A loop phenylalanine stood out in the modelled binding site on the target, an SMI1/KNR4 family protein from Enterobacteriaceae. The binder was an antibody Fv, with heavy (HC) and light (LC) chains each numbered sequentially. All structures and binding changes came from computational prediction, not from experiment.

Target: MTIEQSLHKLVNAFKEGKYNMGVIEYSDKELSSPIINPPLSGELLYYYSHLNLKDVPIFSGDLHLQLIENNDLENALDGWRSPDDQSDWRDDYIIFAERHGDVLFCDLRDINSPVYSCRHGAGKITPYKLTNSLSEFIHIYTSIIEVDRVEFNHEINDEDFNQKPEFTLSMKNILEKNLTHDLSNNFFNFFFG

Starting design: VH: EVQLLESGGGLVQPGGSLRLSCAASGFTFSKFDMNWVRQAPGKGLEWVSSIYYSGGTTYYADSVKGRFTISRDNSKNTLYLQMNSLRAEDTAVYYCAGSKNDLGWQVWGQGTTVTVSS VL: DIQMTQSPSSLSASVGDRVTITCRSSQRVRGRLNWYQQKPGKAPKLLIFVVDNLQSGVPSRFRGSGSETDFTLTISGLQPEDSATYYCQQYDSFPYTFGGGTKVEIK

Predicted structure:
Amino acid sequence: MTIEQSLHKLVNAFKEGKYNMGVIEYSDKELSSPIINPPLSGELLYYYSHLNLKDVPIFSGDLHLQLIENNDLENALDGWRSPDDQSDWRDDYIIFAERHGDVLFCDLRDINSPVYSCRHGAGKITPYKLTNSLSEFIHIYTSIIEVDRVEFNHEINDEDFNQKPEFTLSMKNILEKNLTHDLSNNFFNFFFG
Amino acid sequence: EVQLLESGGGLVQPGGSLRLSCAASGFTFSKFDMNWVRQAPGKGLEWVSSIYYSGGTTYYADSVKGRFTISRDNSKNTLYLQMNSLRAEDTAVYYCAGSKNDLGWQVWGQGTTVTVSS
Amino acid sequence: DIQMTQSPSSLSASVGDRVTITCRSSQRVRGRLNWYQQKPGKAPKLLIFVVDNLQSGVPSRFRGSGSETDFTLTISGLQPEDSATYYCQQYDSFPYTFGGGTKVEIK
């Protein structure tokens, strides 16, 4: 799936979501590049060139994810890209999404814009990879969002707040179909680990 | 049985300190965003502080910022509120409340009473 | 800060009555509007989340509605156990804020 196809899928998944907030729209014409150092490249550049993000867009619910707007990319790095000697945040790590204080970032050294998260606290950064490309992340995330909406009607937990085994299985099947075992575990754990 | 239980309230003089605890049971505490809410005698609800389940991100009401510290120990299923430099206006019942998702606060404790009096 | 203005502050009604409580925010809250019920001496309980979604276990006589800055909680067919104070709450942006509360009493 190309980054372009992935973005159309993302916009449709957002539009269909019952509790989603803000605006996500696909633009056929290139949008102004975000002002950020280093400049965006690869799939992440395409993402911000064609995805119009407004009014703090959030995929709401159990798969909560806030997408970082074009003009907020530098602000999102506050507290991560620190002059503190204890921080090992690389300059080419660019945050594009967050979930309850956890971040998703791309590594601009790779034209495929692979997606990572990390643990934060005490200045130590320990990255772990979710996907080998941004388009792959978007495809998988939107597939799981569709399962949540269509098969589970936004109810993936039981009355005791335990995840329903049939949802866990469906999500893991999507992950293992598209990712190696290690990346599948990392992806799952970012949301539910 | 899903439960939150606050403790650590009591009588304290102005300028004093207290540490509130909120013990969770019957659910996966480490996946809940947590909040402290207080209610002064005869008054409405006031949000005090929030902490995301991922750890370090915290938020405070202006009235307590710099004096109160929210924290959590996921290995002990416990939420904390360290309250320093207490004032008479901090007198309230303090509730902890939590949410697994961003669709409201589904779980509440029964509260612990803090009285700040000379 | 988003101020939540709730009215009335109290009301008295009979069993079977229809009760309407309003909540107005000082700015848009993007649908992050909840309703809580609090009985004397008890913790608050979530009734309605995201404006109009009924929490599991809450009777269908409770209904939320509204948009943008104006929101309503309606109780159709008031019951004795509905005697409580009701609070609206925005959680769109920090600081999270509650309305002043509406005390509902049964005649």

The first candidate carried HC F27H/LC R32V. HC F27 had packed on that phenylalanine, target F161, while LC R32 touched target M21 and hydrogen-bonded to S60. Predicted affinity fell sharply. The histidine made no lasting contact, and the valine kept only M21. Losing an aromatic contact and a polar anchor together probably explained the drop.

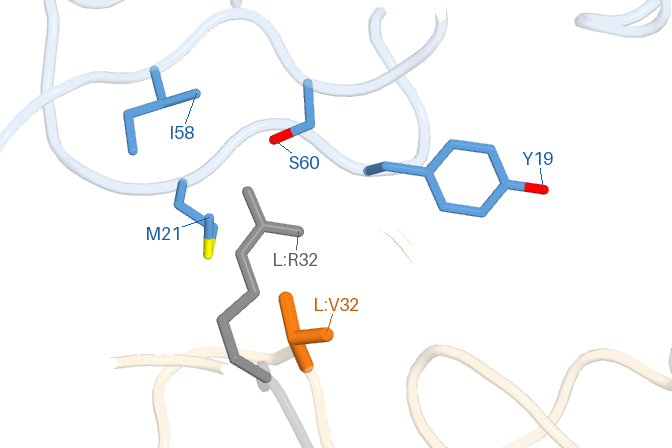
LC R32V near target M21 and S60, with the old side chain gray, the new one orange and target residues blue. The close-ups each come from a single predicted structure, whose polar contacts are dashed; a bond that most other predictions lack is treated as absent in the text.

LC R28L/N53T replaced an arginine salt-bridged to target D55 and an asparagine resting on Y19. It scored far below the starting design. The threonine kept Y19 and added a hydrogen bond to target K18, but the leucine found no steady partner. The missing charge pair was a plausible, unproven cause.

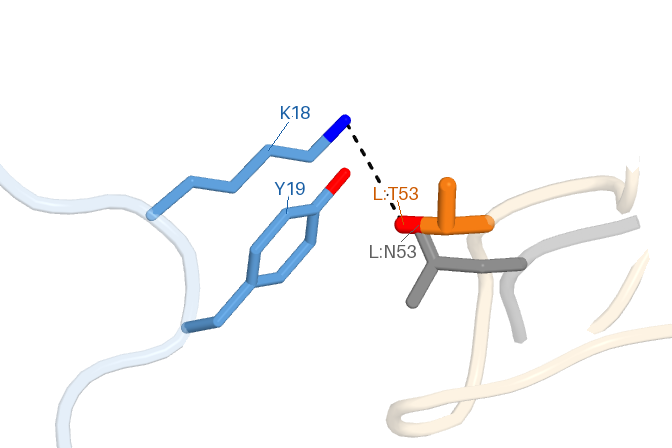
LC N53T beside target K18 and Y19.

HC V107P/LC N53Y altered residues lying against target F161 and Y19, respectively. The calculation strongly disfavored it. No reliable binding pose emerged, so contacts could not explain the result, although proline might have distorted the CDR-H3 backbone.

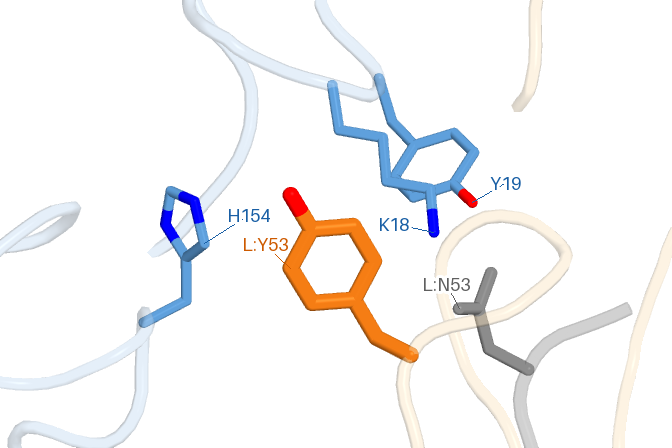
LC N53Y near target K18, Y19 and H154.

In HC Y53S/S54A, the original tyrosine had hydrogen-bonded to target R99 and packed on H100, whereas the original serine only grazed H100 and D102. Predicted affinity was lower. The new serine lost both of the tyrosine's contacts, presumably for lack of reach, and the alanine remained peripheral.

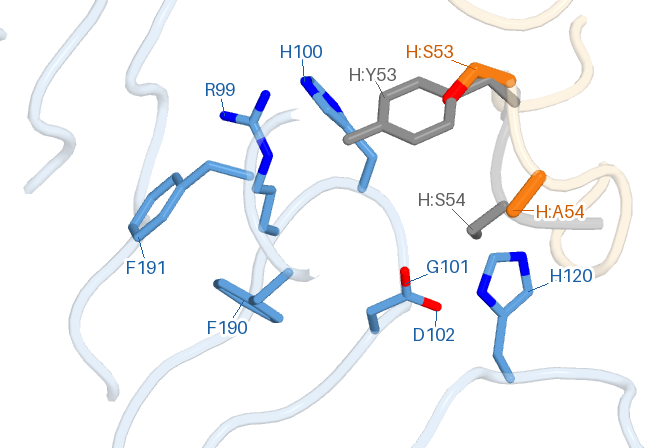
HC Y53S/S54A near target R99, H100, D102 and H120.

HC Y52R/L103H changed a tyrosine covering target H100 and G101 and a leucine lying on Y19 and G61. This candidate scored far below the running best. Its placement was uncertain, but exchanging two packing side chains for more polar ones may have weakened both patches.

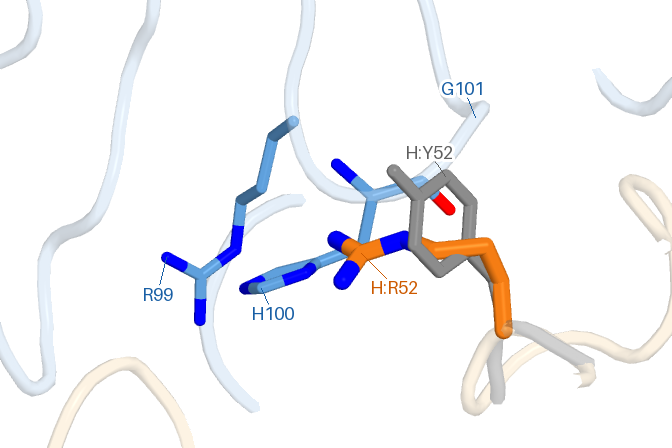
HC Y52R, overlaid on the earlier design's pose, near target R99, H100 and G101.

Next came HC D33A/LC G31S. The aspartate had packed against and hydrogen-bonded to target H100, and the glycine merely brushed M21. Predicted affinity dropped steeply. No dependable pose was found. Alanine could not supply that hydrogen bond, though serine might also have strained the LC loop.

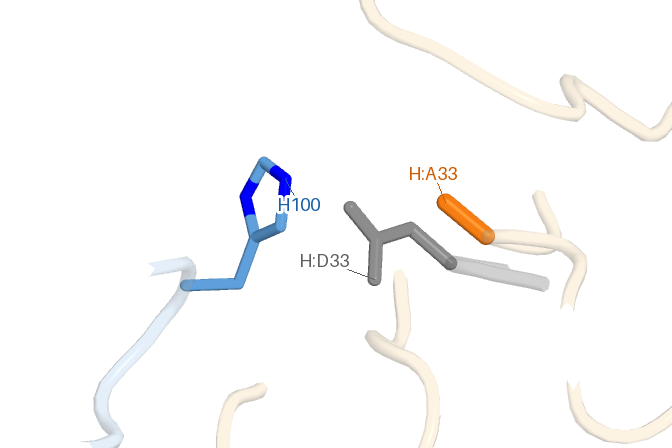
HC D33A beside target H100.

HC D102N/LC F49M edited an aspartate that touched target S60 and hydrogen-bonded to H64 and the G61 backbone, along with a phenylalanine packed on Y19. It was heavily disfavored by the calculation. The complex was too uncertain to show whether the lost charge or the lost ring mattered more.

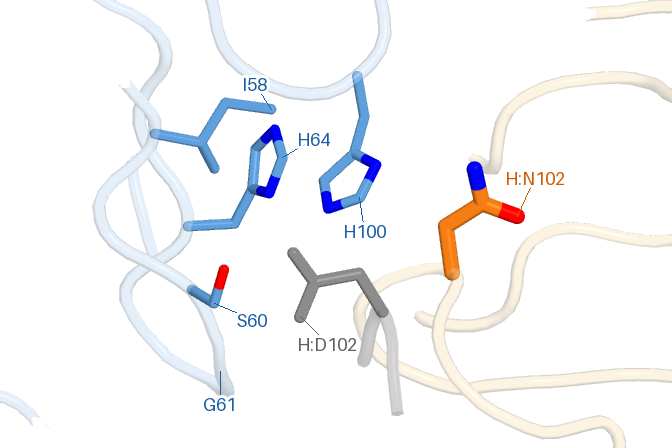
HC D102N, overlaid on the earlier design's pose, near target S60, G61 and H64.

HC G56S/D102E lengthened the same aspartate and replaced a glycine that had no regular target contact. Predicted affinity was much lower. Again the pose was unresolved. Since glutamate kept the charge, the pocket may have required a particular length, although the glycine edit could have contributed.

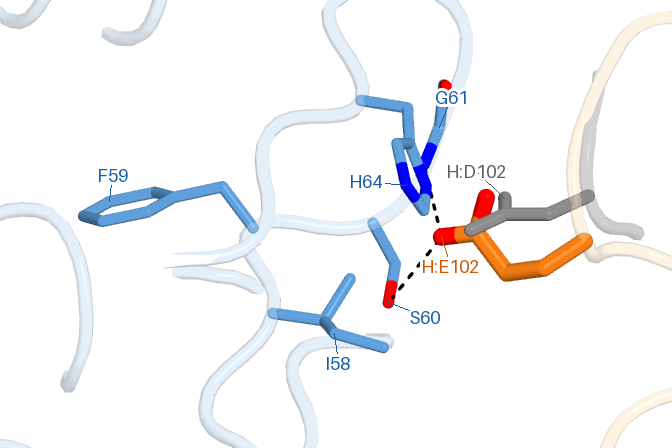
HC D102E near target S60, G61 and H64.

HC S54N/K100N changed the serine at the edge of target H100 and D102 and a lysine packed on N157. Predicted affinity rose, and both edits entered the running best. HC N54 hydrogen-bonded to target D102, while HC N100 only skimmed D62, N157 and F161. The amide's longer reach at HC 54 offered a likely explanation, but neither edit was tested alone.

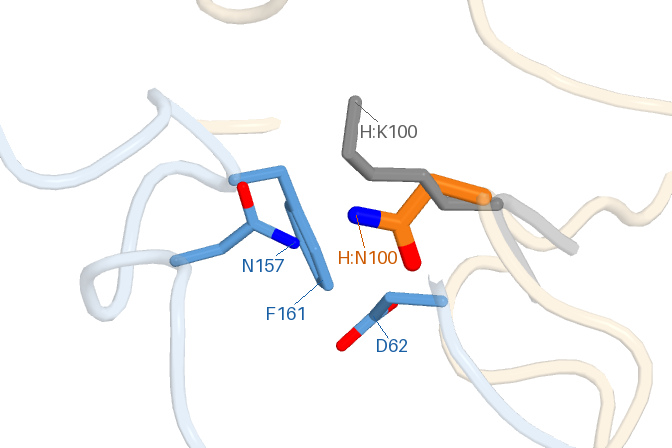
HC K100N near target D62, N157 and F161.

On this background, HC D102N/LC R30I revisited the aspartate bound at target G61 and H64 and removed an arginine that touched M21 and V56 and formed a salt bridge with D55. It scored below the running best. HC N102 left the pocket for target H100, neighboring HC N101 lost its bond to target D62, and the isoleucine retained only M21. The amide apparently could not sustain the carboxylate's network, and the lost salt bridge probably added to the cost.

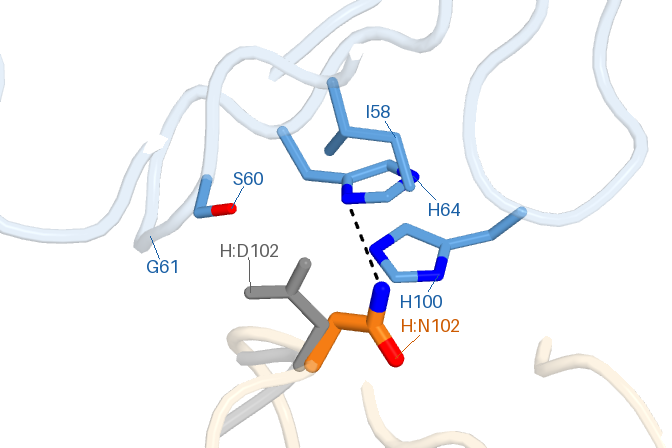
HC D102N near target S60, G61, H64 and H100.

HC N54D/N101R replaced two asparagines, the first bonded to target D102, the second bonded to D62 and packed on G61. Predicted affinity fell a long way. No trustworthy pose resulted. Aspartate facing aspartate could have been repulsive, and arginine may have been too bulky against the target loop.

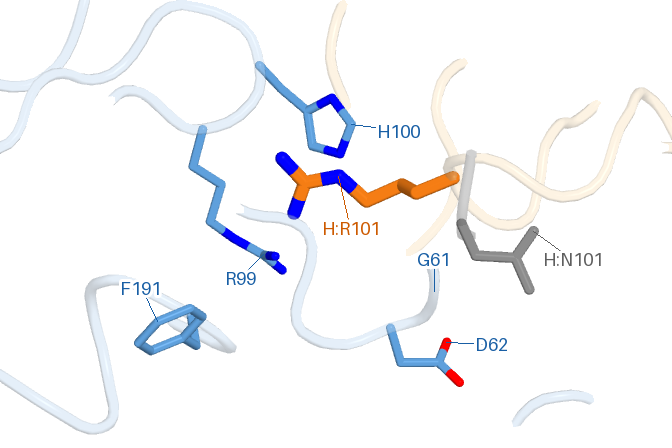
HC N101R near target G61, D62 and R99.

HC G56K/Q106K put lysines in place of a glycine just within reach of target H120 and a glutamine resting on F161. The calculation favored this candidate, which became the running best. HC K56 packed on target H120, HC K106 kept F161, and HC Y53 bonded to R99 again. Added packing, or positive charge near an aspartate-rich surface, may have helped. The gain came despite loss of the salt bridge from LC R28 to target D55, suggesting that this pair was dispensable here.

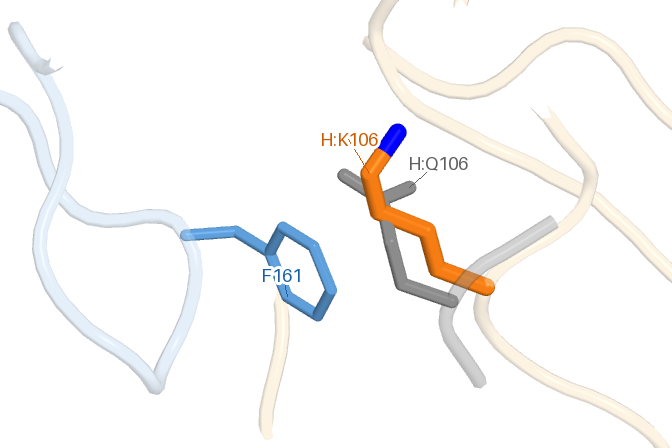
HC Q106K beside target F161.

HC D33Y/N54Y replaced the aspartate bonded to target H100 and the asparagine now bonded to the G101 backbone. Predicted affinity was far lower than that of the running best. The tyrosines packed, HC Y33 on target H100 and HC Y54 on D102 and H120, but both hydrogen bonds vanished, as did that from HC Y53 to R99. Aromatic bulk seemed a poor substitute for well-placed polar groups.

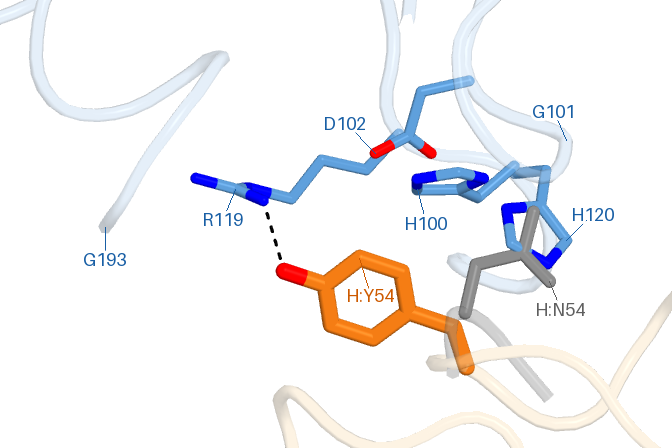
HC N54Y near target G101, D102 and H120.

HC Y53V/LC N53Y exchanged the tyrosine spanning target R99 and H100 and an asparagine by then only glancing off K18 and Y19. It scored below the running best. The valine kept H100 but lost R99, while the LC tyrosine packed on K18 and Y19 and bonded to the K18 backbone. As with serine at HC 53, losing the R99 bond was the likelier liability. That LC Y53 could be accommodated also cast suspicion on proline in the earlier pairing.

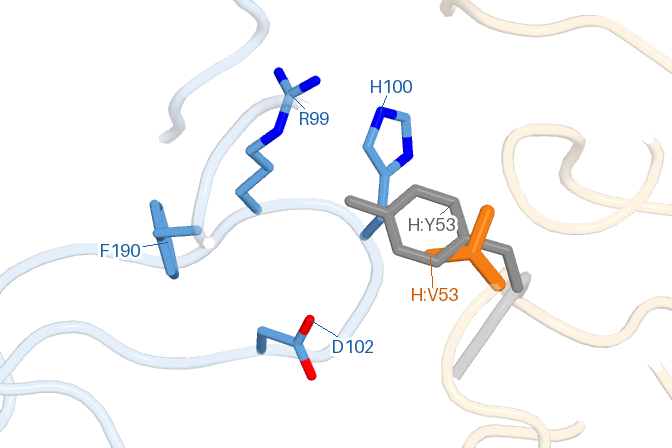
HC Y53V near target R99 and H100.

The overall best design carried HC S54N/G56K/K100N/Q106K with an unchanged LC. It scored far above the start, and its predicted interface was confident.

Final design: VH: EVQLLESGGGLVQPGGSLRLSCAASGFTFSKFDMNWVRQAPGKGLEWVSSIYYNGKTTYYADSVKGRFTISRDNSKNTLYLQMNSLRAEDTAVYYCAGSNNDLGWKVWGQGTTVTVSS VL: DIQMTQSPSSLSASVGDRVTITCRSSQRVRGRLNWYQQKPGKAPKLLIFVVDNLQSGVPSRFRGSGSETDFTLTISGLQPEDSATYYCQQYDSFPYTFGGGTKVEIK

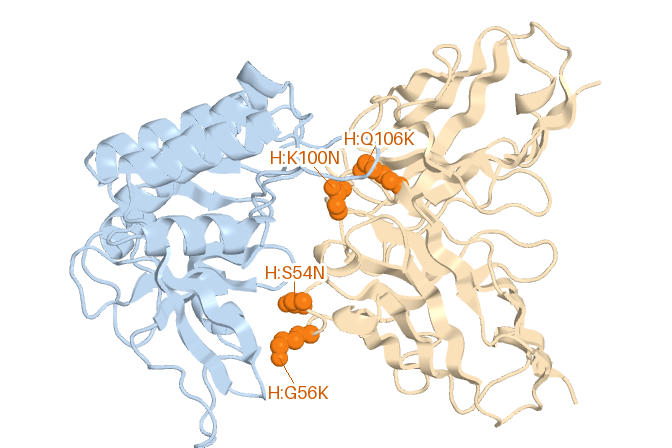
The final complex, with the target pale blue, the binder pale orange and side chains differing from the start as orange spheres.

The predictions favored short polar anchors surrounded by packing, with the caveat that every edit was judged in a pair. Target S60, G61, D62 and H64 suited asparagine at HC 101 and aspartate at HC 102. Target R99, H100 and G101 suited aspartate at HC 33, tyrosines at HC 52 and 53, and asparagine at HC 54, with lysine at HC 56 reaching H120. Target F161 was covered by HC V2, F32, V107 and the side chain of K106, and target Y19 by hydrophobic HC L103 and LC F49. Arginines at LC 30 and 32 met target D55 and M21.

The calculation disfavored candidates that neutralized or lengthened HC D102, shortened HC Y53, stripped the LC arginines, placed proline at HC 107, or traded hydrogen bonds around target H100 for bulk.